Engineer: The target is the AlpA family phage transcriptional regulator from Candidatus Regiella insecticola.

Target sequence: MSMLNRKILLRKEVKSILRIASDSALDEMWKKHDFPNPIRIGIRRIGWYADEMEGWLRGRDEERLSREIAS

Starting nanobody sequence: QVQLQESGGGLVQPGGSLRLSCAASGFTLGIMIMGWFRQAPGKEREFVAASSQSSGSTNYADSVKGRFTISTDNAKNTVYLQMNSLNSGDTAVYYCAAKYFGNIGSVSEEFYRYWGQGTQVTVSS

Nothing here is measured; all structures and effects on binding are a model's predictions.

In the first trial, do the binder mutations F101→L and G102→M diminish binding?

Analyst: Yes, predicted binding is diminished, so the starting design remains the current lead. Both mutations sit in CDR3. Neither design has a reliable placement on the target, so contacts cannot explain the loss.

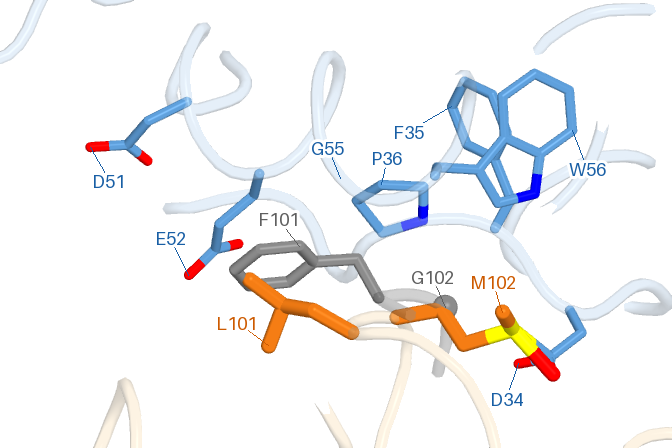
F101→L and G102→M with target D34, E52, G55 and W56, showing old side chains in gray, new ones in orange and target residues in blue. In every panel, a dashed line is a polar contact in that particular model; the description keeps to bonds found in a majority of the models.

Engineer: How does T28→S in CDR1, together with G102→S, rank against the current lead?

Analyst: About level in predicted binding, and neither is kept. One removes a methyl group and the other adds a small polar side chain, but where the binder sits remains uncertain.

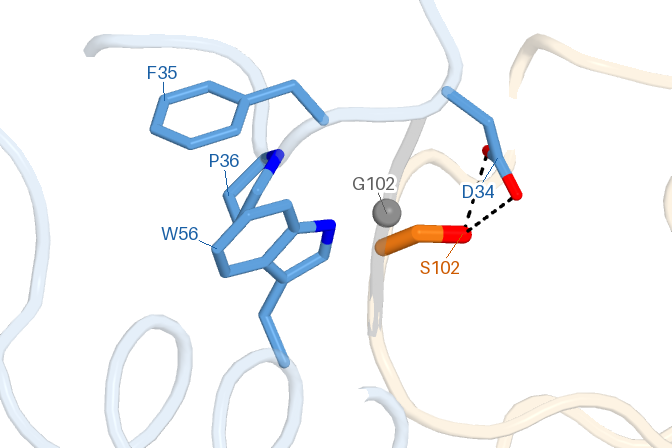
G102→S with target D34, F35, P36 and W56.

Engineer: Do G102→A and N103→D, both in CDR3, improve affinity?

Analyst: No, predicted affinity is roughly steady, and the current lead stays. The added methyl group and negative charge still give no dependable binding arrangement to interpret.

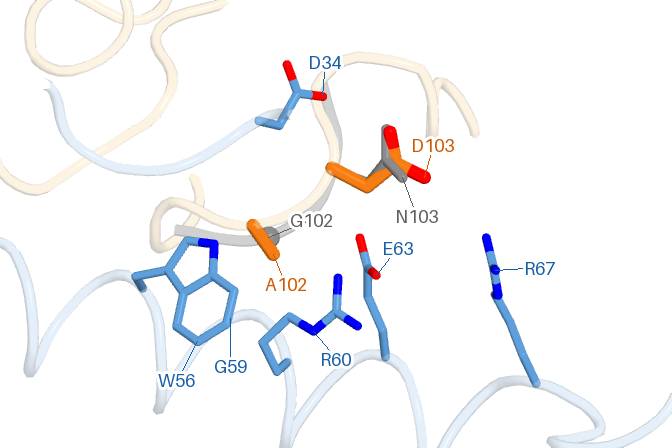
N103→D and G102→A with target D34, W56, R60 and E63, the old binder overlaid on the new pose.

Engineer: Would you expect F101→L, G105→N and Y114→R, all in CDR3, to loosen the binder's hold?

Analyst: No, they tighten the predicted hold, and this becomes the current lead. The binder now settles into a credible position. Its L101 rests against target E52 and G55, on a helix where glycine leaves room for a nonpolar side chain. Binder R114 forms a salt bridge with target E62, while N105 just brushes target N37. With the mutations made together, none can take sole credit.

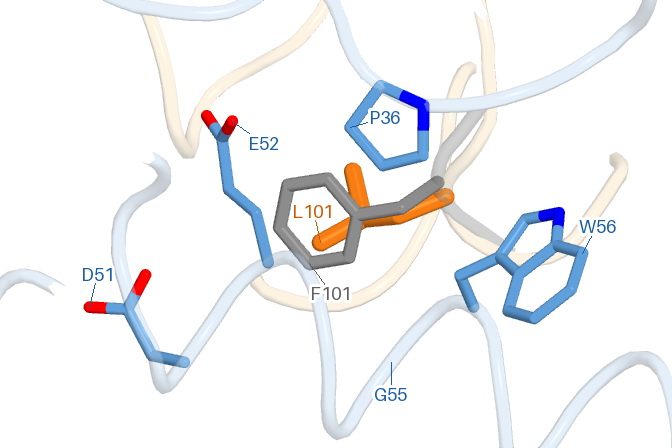
F101→L with target P36, E52, G55 and W56.

Engineer: Is binding diminished in the G102→W variant?

Analyst: Yes, predicted binding is greatly diminished, so glycine stays. Binder G102 lightly contacts target D34, F35, P36 and W56, whereas the tryptophan variant has no reliable placement. The loop probably passes too close to the target to fit a bulky ring here.

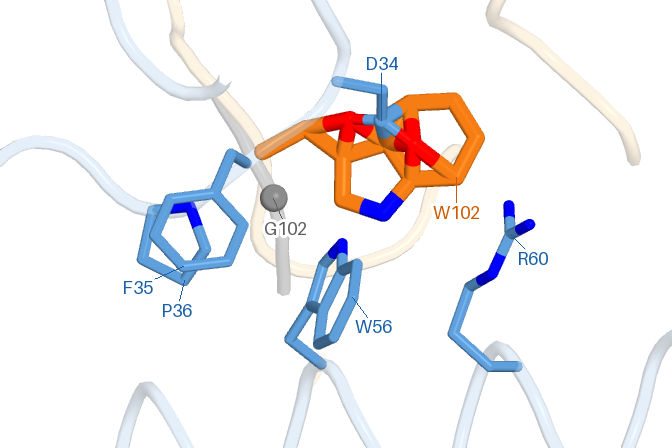
G102→W with target D34, F35, P36 and W56.

Engineer: Where does the CDR3 pair Y100→D and R114→K rank?

Analyst: Below the current lead in predicted binding, so both are dropped. Binder Y100 lies across target R58, G59 and E62, and binder R114 pairs with that same glutamate. The variant cannot be placed with confidence. Aspartate removes the ring and could repel target E62, though its effect cannot be separated from the lysine's.

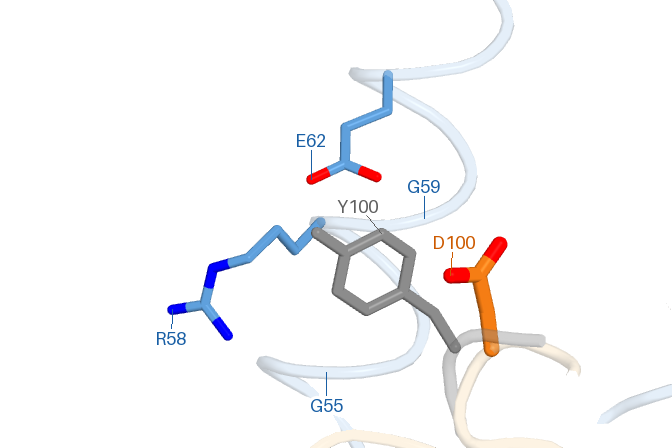
Y100→D with target R58, G59 and E62.

Engineer: Does affinity improve with I31→E in CDR1 and F111→Y in CDR3?

Analyst: Yes, predicted affinity improves greatly, making this the current lead. Binder position 31 grazes target R58 before and after, and either ring at 111 rests on target D34. Elsewhere, hydrogen bonds appear from the binder's S55 backbone to target E52, and from binder Y100 to target E62. Glutamate may complement the positive charge of target R58, but neither mutation is isolated, and their own contacts do not explain so large a gain.

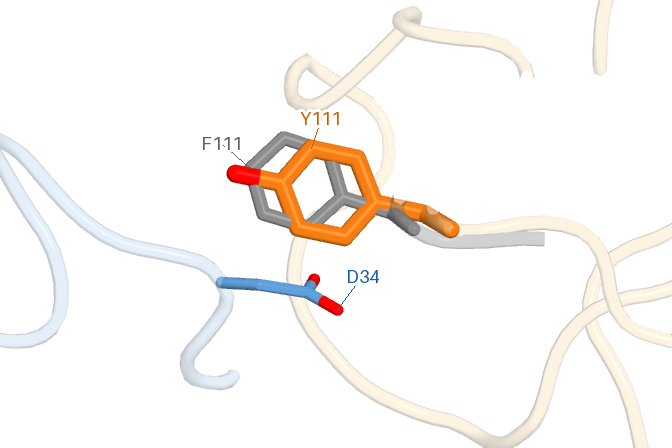
F111→Y with target D34.

Engineer: Would E31→L, N105→G and R114→Y loosen the hold?

Analyst: Yes, the modelled hold loosens sharply, and the current lead stands. In the lead, binder E31 and N105 skim target R58 and N37 respectively, and R114 pairs with target E62. The variant has no trustworthy docking position, and this trial alone cannot say which mutation is responsible.

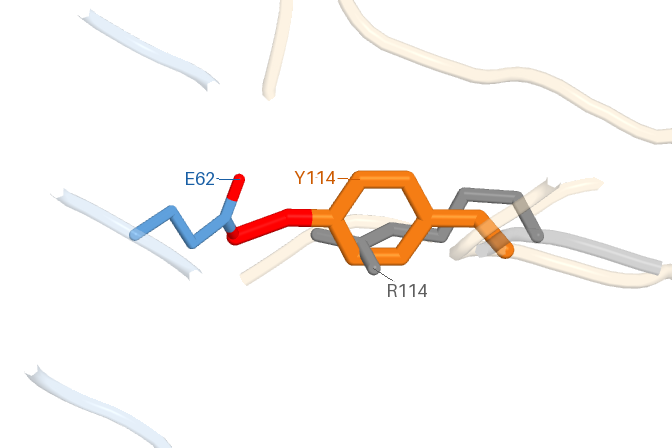
R114→Y with target E62.

Engineer: Does Y100→I diminish binding?

Analyst: Yes, predicted binding falls a long way, so tyrosine stays. Isoleucine still meets target G59 and E62, but loses tyrosine's packing against R58 and its hydrogen bond to E62. New hydrogen bonds from binder N103 and S106 to the target backbone, at D34 and H33 respectively, do not compensate. A short, branched side chain probably covers this helix less well than a flat ring.

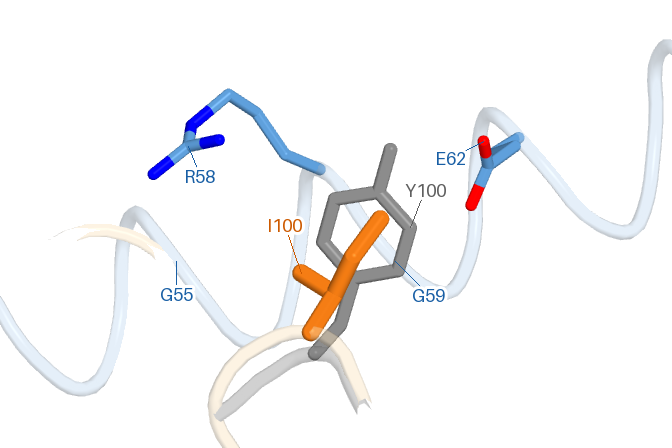
Y100→I with target R58, G59 and E62.

Engineer: How does R114→Y on its own rank?

Analyst: Above the current lead in predicted binding, so it takes over. The restored tyrosine makes no lasting target contact, giving up arginine's salt bridge to target E62. Binder Y100 also loses its hydrogen bond to E62, and binder R113 its salt bridge to target E63. These losses do not explain a gain, although R113 pairs with target E62 in the new lead and may make a neighbouring arginine unnecessary. The result suggests that the earlier setback involving R114→Y owes more to E31→L, N105→G or the combination.

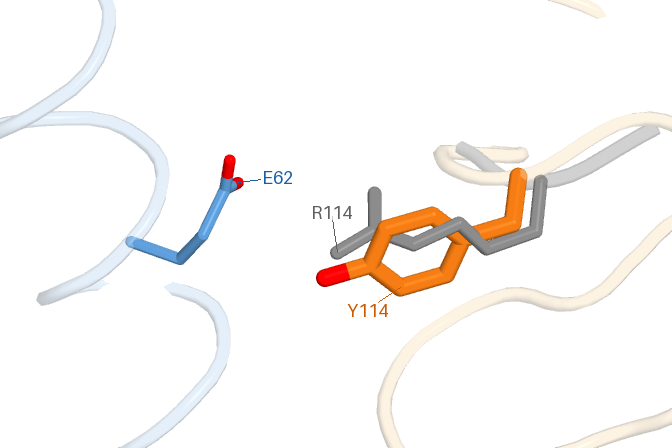
R114→Y with target E62.

Engineer: Does S55→K in CDR2, with G102→A and R113→H in CDR3, improve affinity?

Analyst: No, predicted affinity drops steeply, and none is kept. Binder K55 swaps serine's backbone hydrogen bond to target E52 for a salt bridge, while binder S54 loses its hydrogen bond to that glutamate. A102 presses on target D34, replacing glycine's light, wider contacts. H113 rests on target G59 instead of pairing with E62, and binder Y100 gains contact with target G55. The lost polar contacts may outweigh the new salt bridge, but the mutations cannot be judged separately.

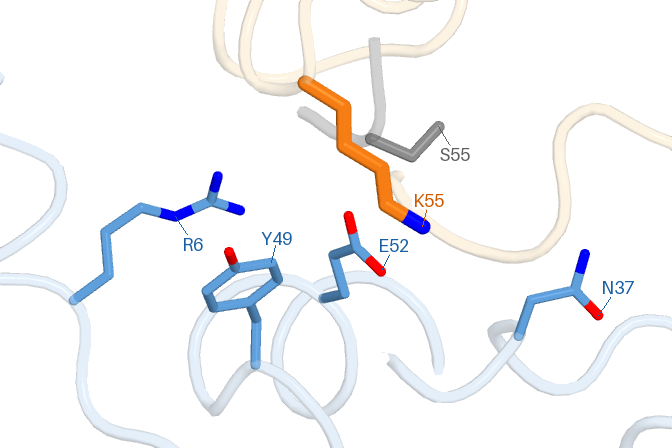
S55→K with target R6, N37, Y49 and E52.

Engineer: Would you expect S52→E and S55→T in CDR2, plus Y111→F, to loosen the hold?

Analyst: Yes, the predicted hold loosens greatly, so the current lead stays. Binder position 52 loses its faint contact with target E52, and T55 only grazes that residue, without serine's backbone hydrogen bond. F111 still rests on target D34. The binder shifts, bringing its K99 against target D34 and Y100 against target E63, while its S54 lets go of target R6 and E52. Repulsion between the new glutamate and target E52 is one plausible cause.

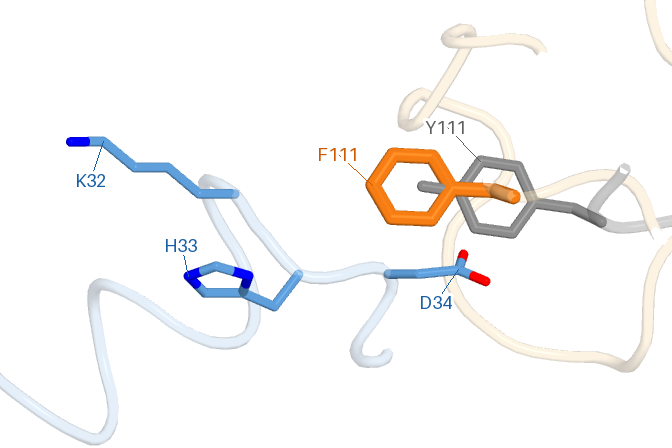
Y111→F with target K32, H33 and D34.

Engineer: Is binding diminished by L101→H?

Analyst: Yes, computed binding is much diminished, and leucine stays. Both side chains lie against target E52 and G55, so the contacts alone do not explain it. Histidine is flatter and more polar, and may be more costly to bury against the helix.

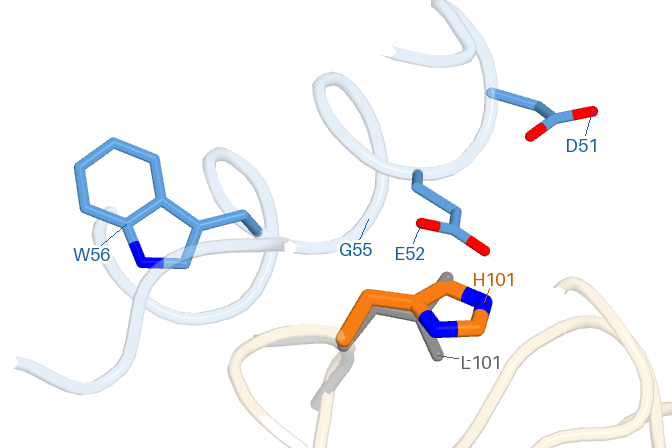
L101→H with target D51, E52, G55 and W56.

Engineer: How should S54→T in CDR2, with Y111→W, be ranked?

Analyst: Far below the current lead in predicted binding, so neither carries forward. Binder T54 keeps the backbone hydrogen bond to target R6 and the packing against E52, but loses serine's hydrogen bond to E52. W111, like tyrosine, lies on target D34. Binder S55 loses its backbone bond to target E52, L101 its packing there, and Y100 its packing against target R58. Extra bulk at either mutated position may unsettle the wider fit.

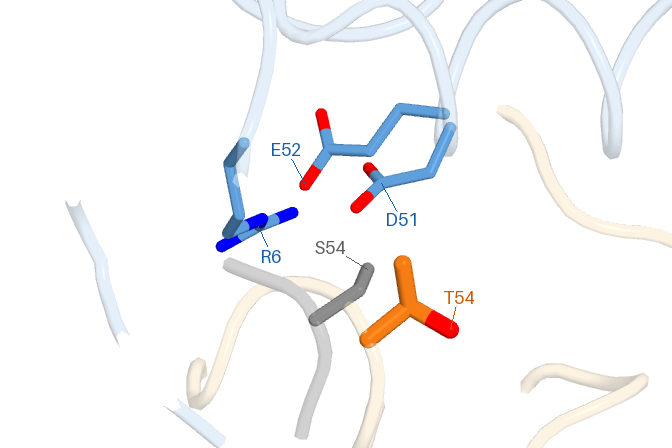
S54→T with target R6, D51 and E52.

Engineer: Does S106→H in CDR3 improve affinity?

Analyst: No, predicted affinity drops, and serine is retained. Serine sits against target D34, whereas histidine reaches target K32 and H33 and hydrogen-bonds to the H33 backbone. A snug fit beside D34 may be worth more than those new contacts.

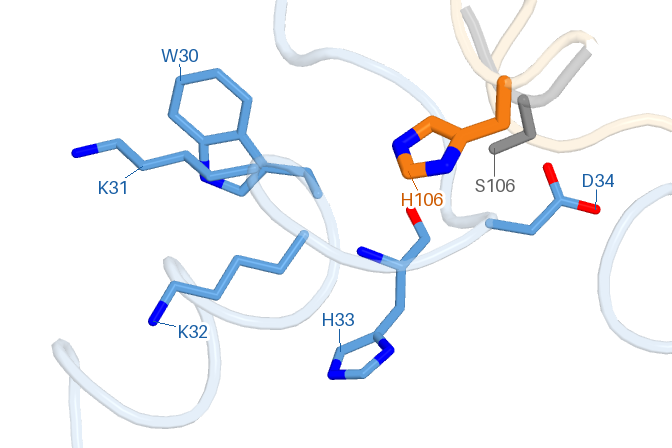
S106→H with target K32, H33 and D34.

Engineer: Would S52→R loosen the binder's hold?

Analyst: Yes, the modelled hold is far looser, so serine stays. Where serine only brushes target E52, arginine forms a salt bridge with it, hydrogen-bonds to target N37 and packs against both. The binder's I104 backbone also bonds to N37, but binder Y100 loses its packing against target R58. The added contacts do not account for the drop; accommodating the long arginine may disturb the fit along the helix.

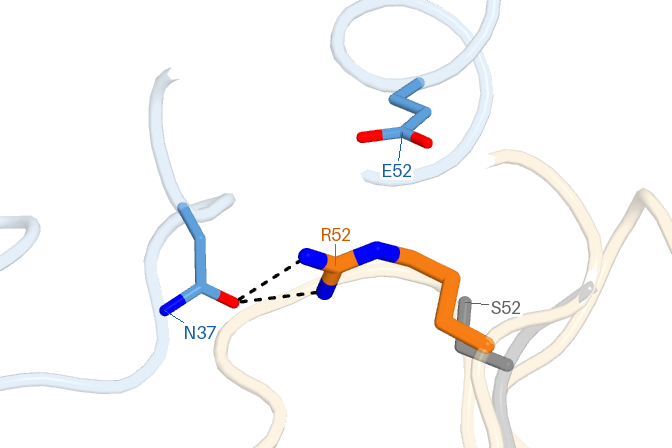
S52→R with target N37 and E52.

Engineer: Is binding diminished with S54→K and N103→Y?

Analyst: Yes, predicted binding is severely diminished, and both are discarded. In the current lead, binder S54 bonds to target R6 and E52. Binder N103 hydrogen-bonds to the target backbone at W30 and F35 and to N37, and it packs against D34, bonding to it through its own backbone. The variant has no reliable placement. Either larger residue could disrupt these close polar networks.

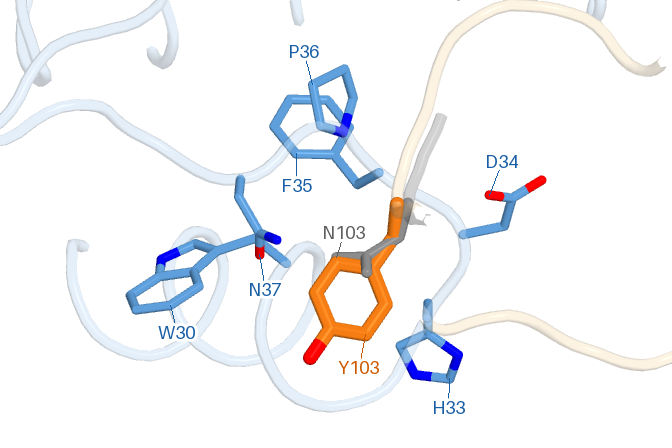
N103→Y with target W30, D34, F35 and N37, the variant overlaid on the earlier design's pose.

Engineer: Where does Y100→N rank?

Analyst: Far below the current lead in predicted binding, so tyrosine stays. Asparagine keeps contact with target G59 but loses R58 and E62. Together with the isoleucine and aspartate variants, this suggests the position needs the reach and broad surface of a ring.

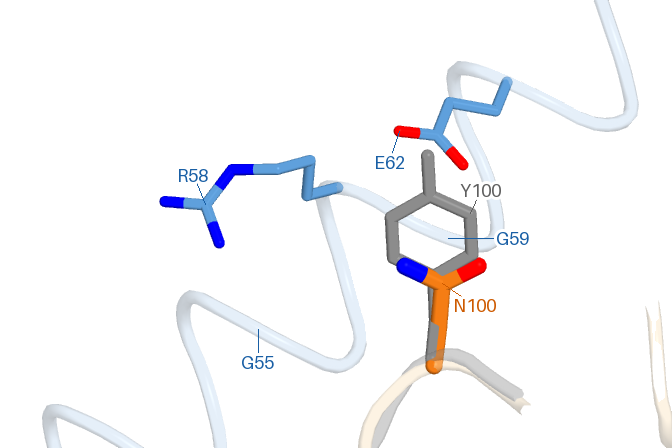
Y100→N with target R58, G59 and E62.

Engineer: Which design is best overall?

Analyst: The lead produced by R114→Y alone. It differs from the start by I31→E, F101→L, G105→N and F111→Y, with position 114 back at its original tyrosine. Its predicted binding is far better than the starting design's, and confidence in its modelled interface is moderate.

Final sequence: QVQLQESGGGLVQPGGSLRLSCAASGFTLGEMIMGWFRQAPGKEREFVAASSQSSGSTNYADSVKGRFTISTDNAKNTVYLQMNSLNSGDTAVYYCAAKYLGNINSVSEEYYRYWGQGTQVTVSS

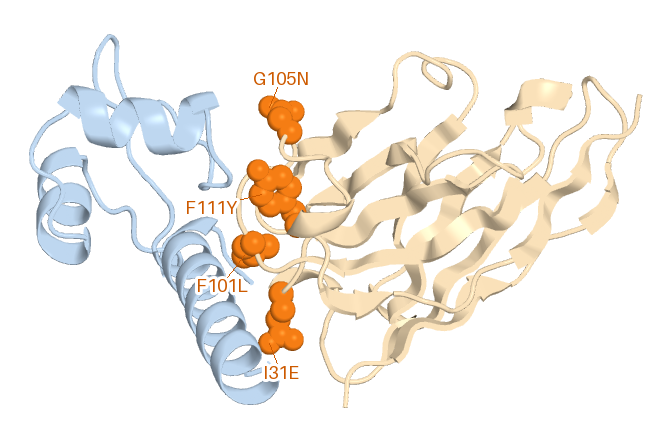
The final complex, with the target in pale blue, the binder in pale orange and side chains that differ from the start as orange spheres.

Engineer: What does this target want from a binder?

Analyst: Along the target helix from E52 to E62, the predictions favor tyrosine at binder position 100 and nonpolar leucine at 101, with arginine at 113 pairing with target E62. Around the target loop containing D34, they favor a compact CDR3 fit: glycine at 102, hydrogen-bonding asparagine at 103 and small serine at 106. Binder K99 forms a salt bridge with target D34, and Y111 rests against it. In CDR2, they favor serines at 52, 54 and 55, with the latter two bonding to target E52 and S54 also to target R6. Binder E31, N105 and Y111 are worth keeping, though their support, like that for 54, 55, 103 and 113, comes from combined mutations.

The predictions disfavor bulk at binder 52, 102 or 106, smaller side chains at 100, histidine at 101 and, in this setting, arginine at 114. An extra salt bridge or hydrogen bond does not by itself mean tighter predicted binding, especially when existing contacts are lost with it.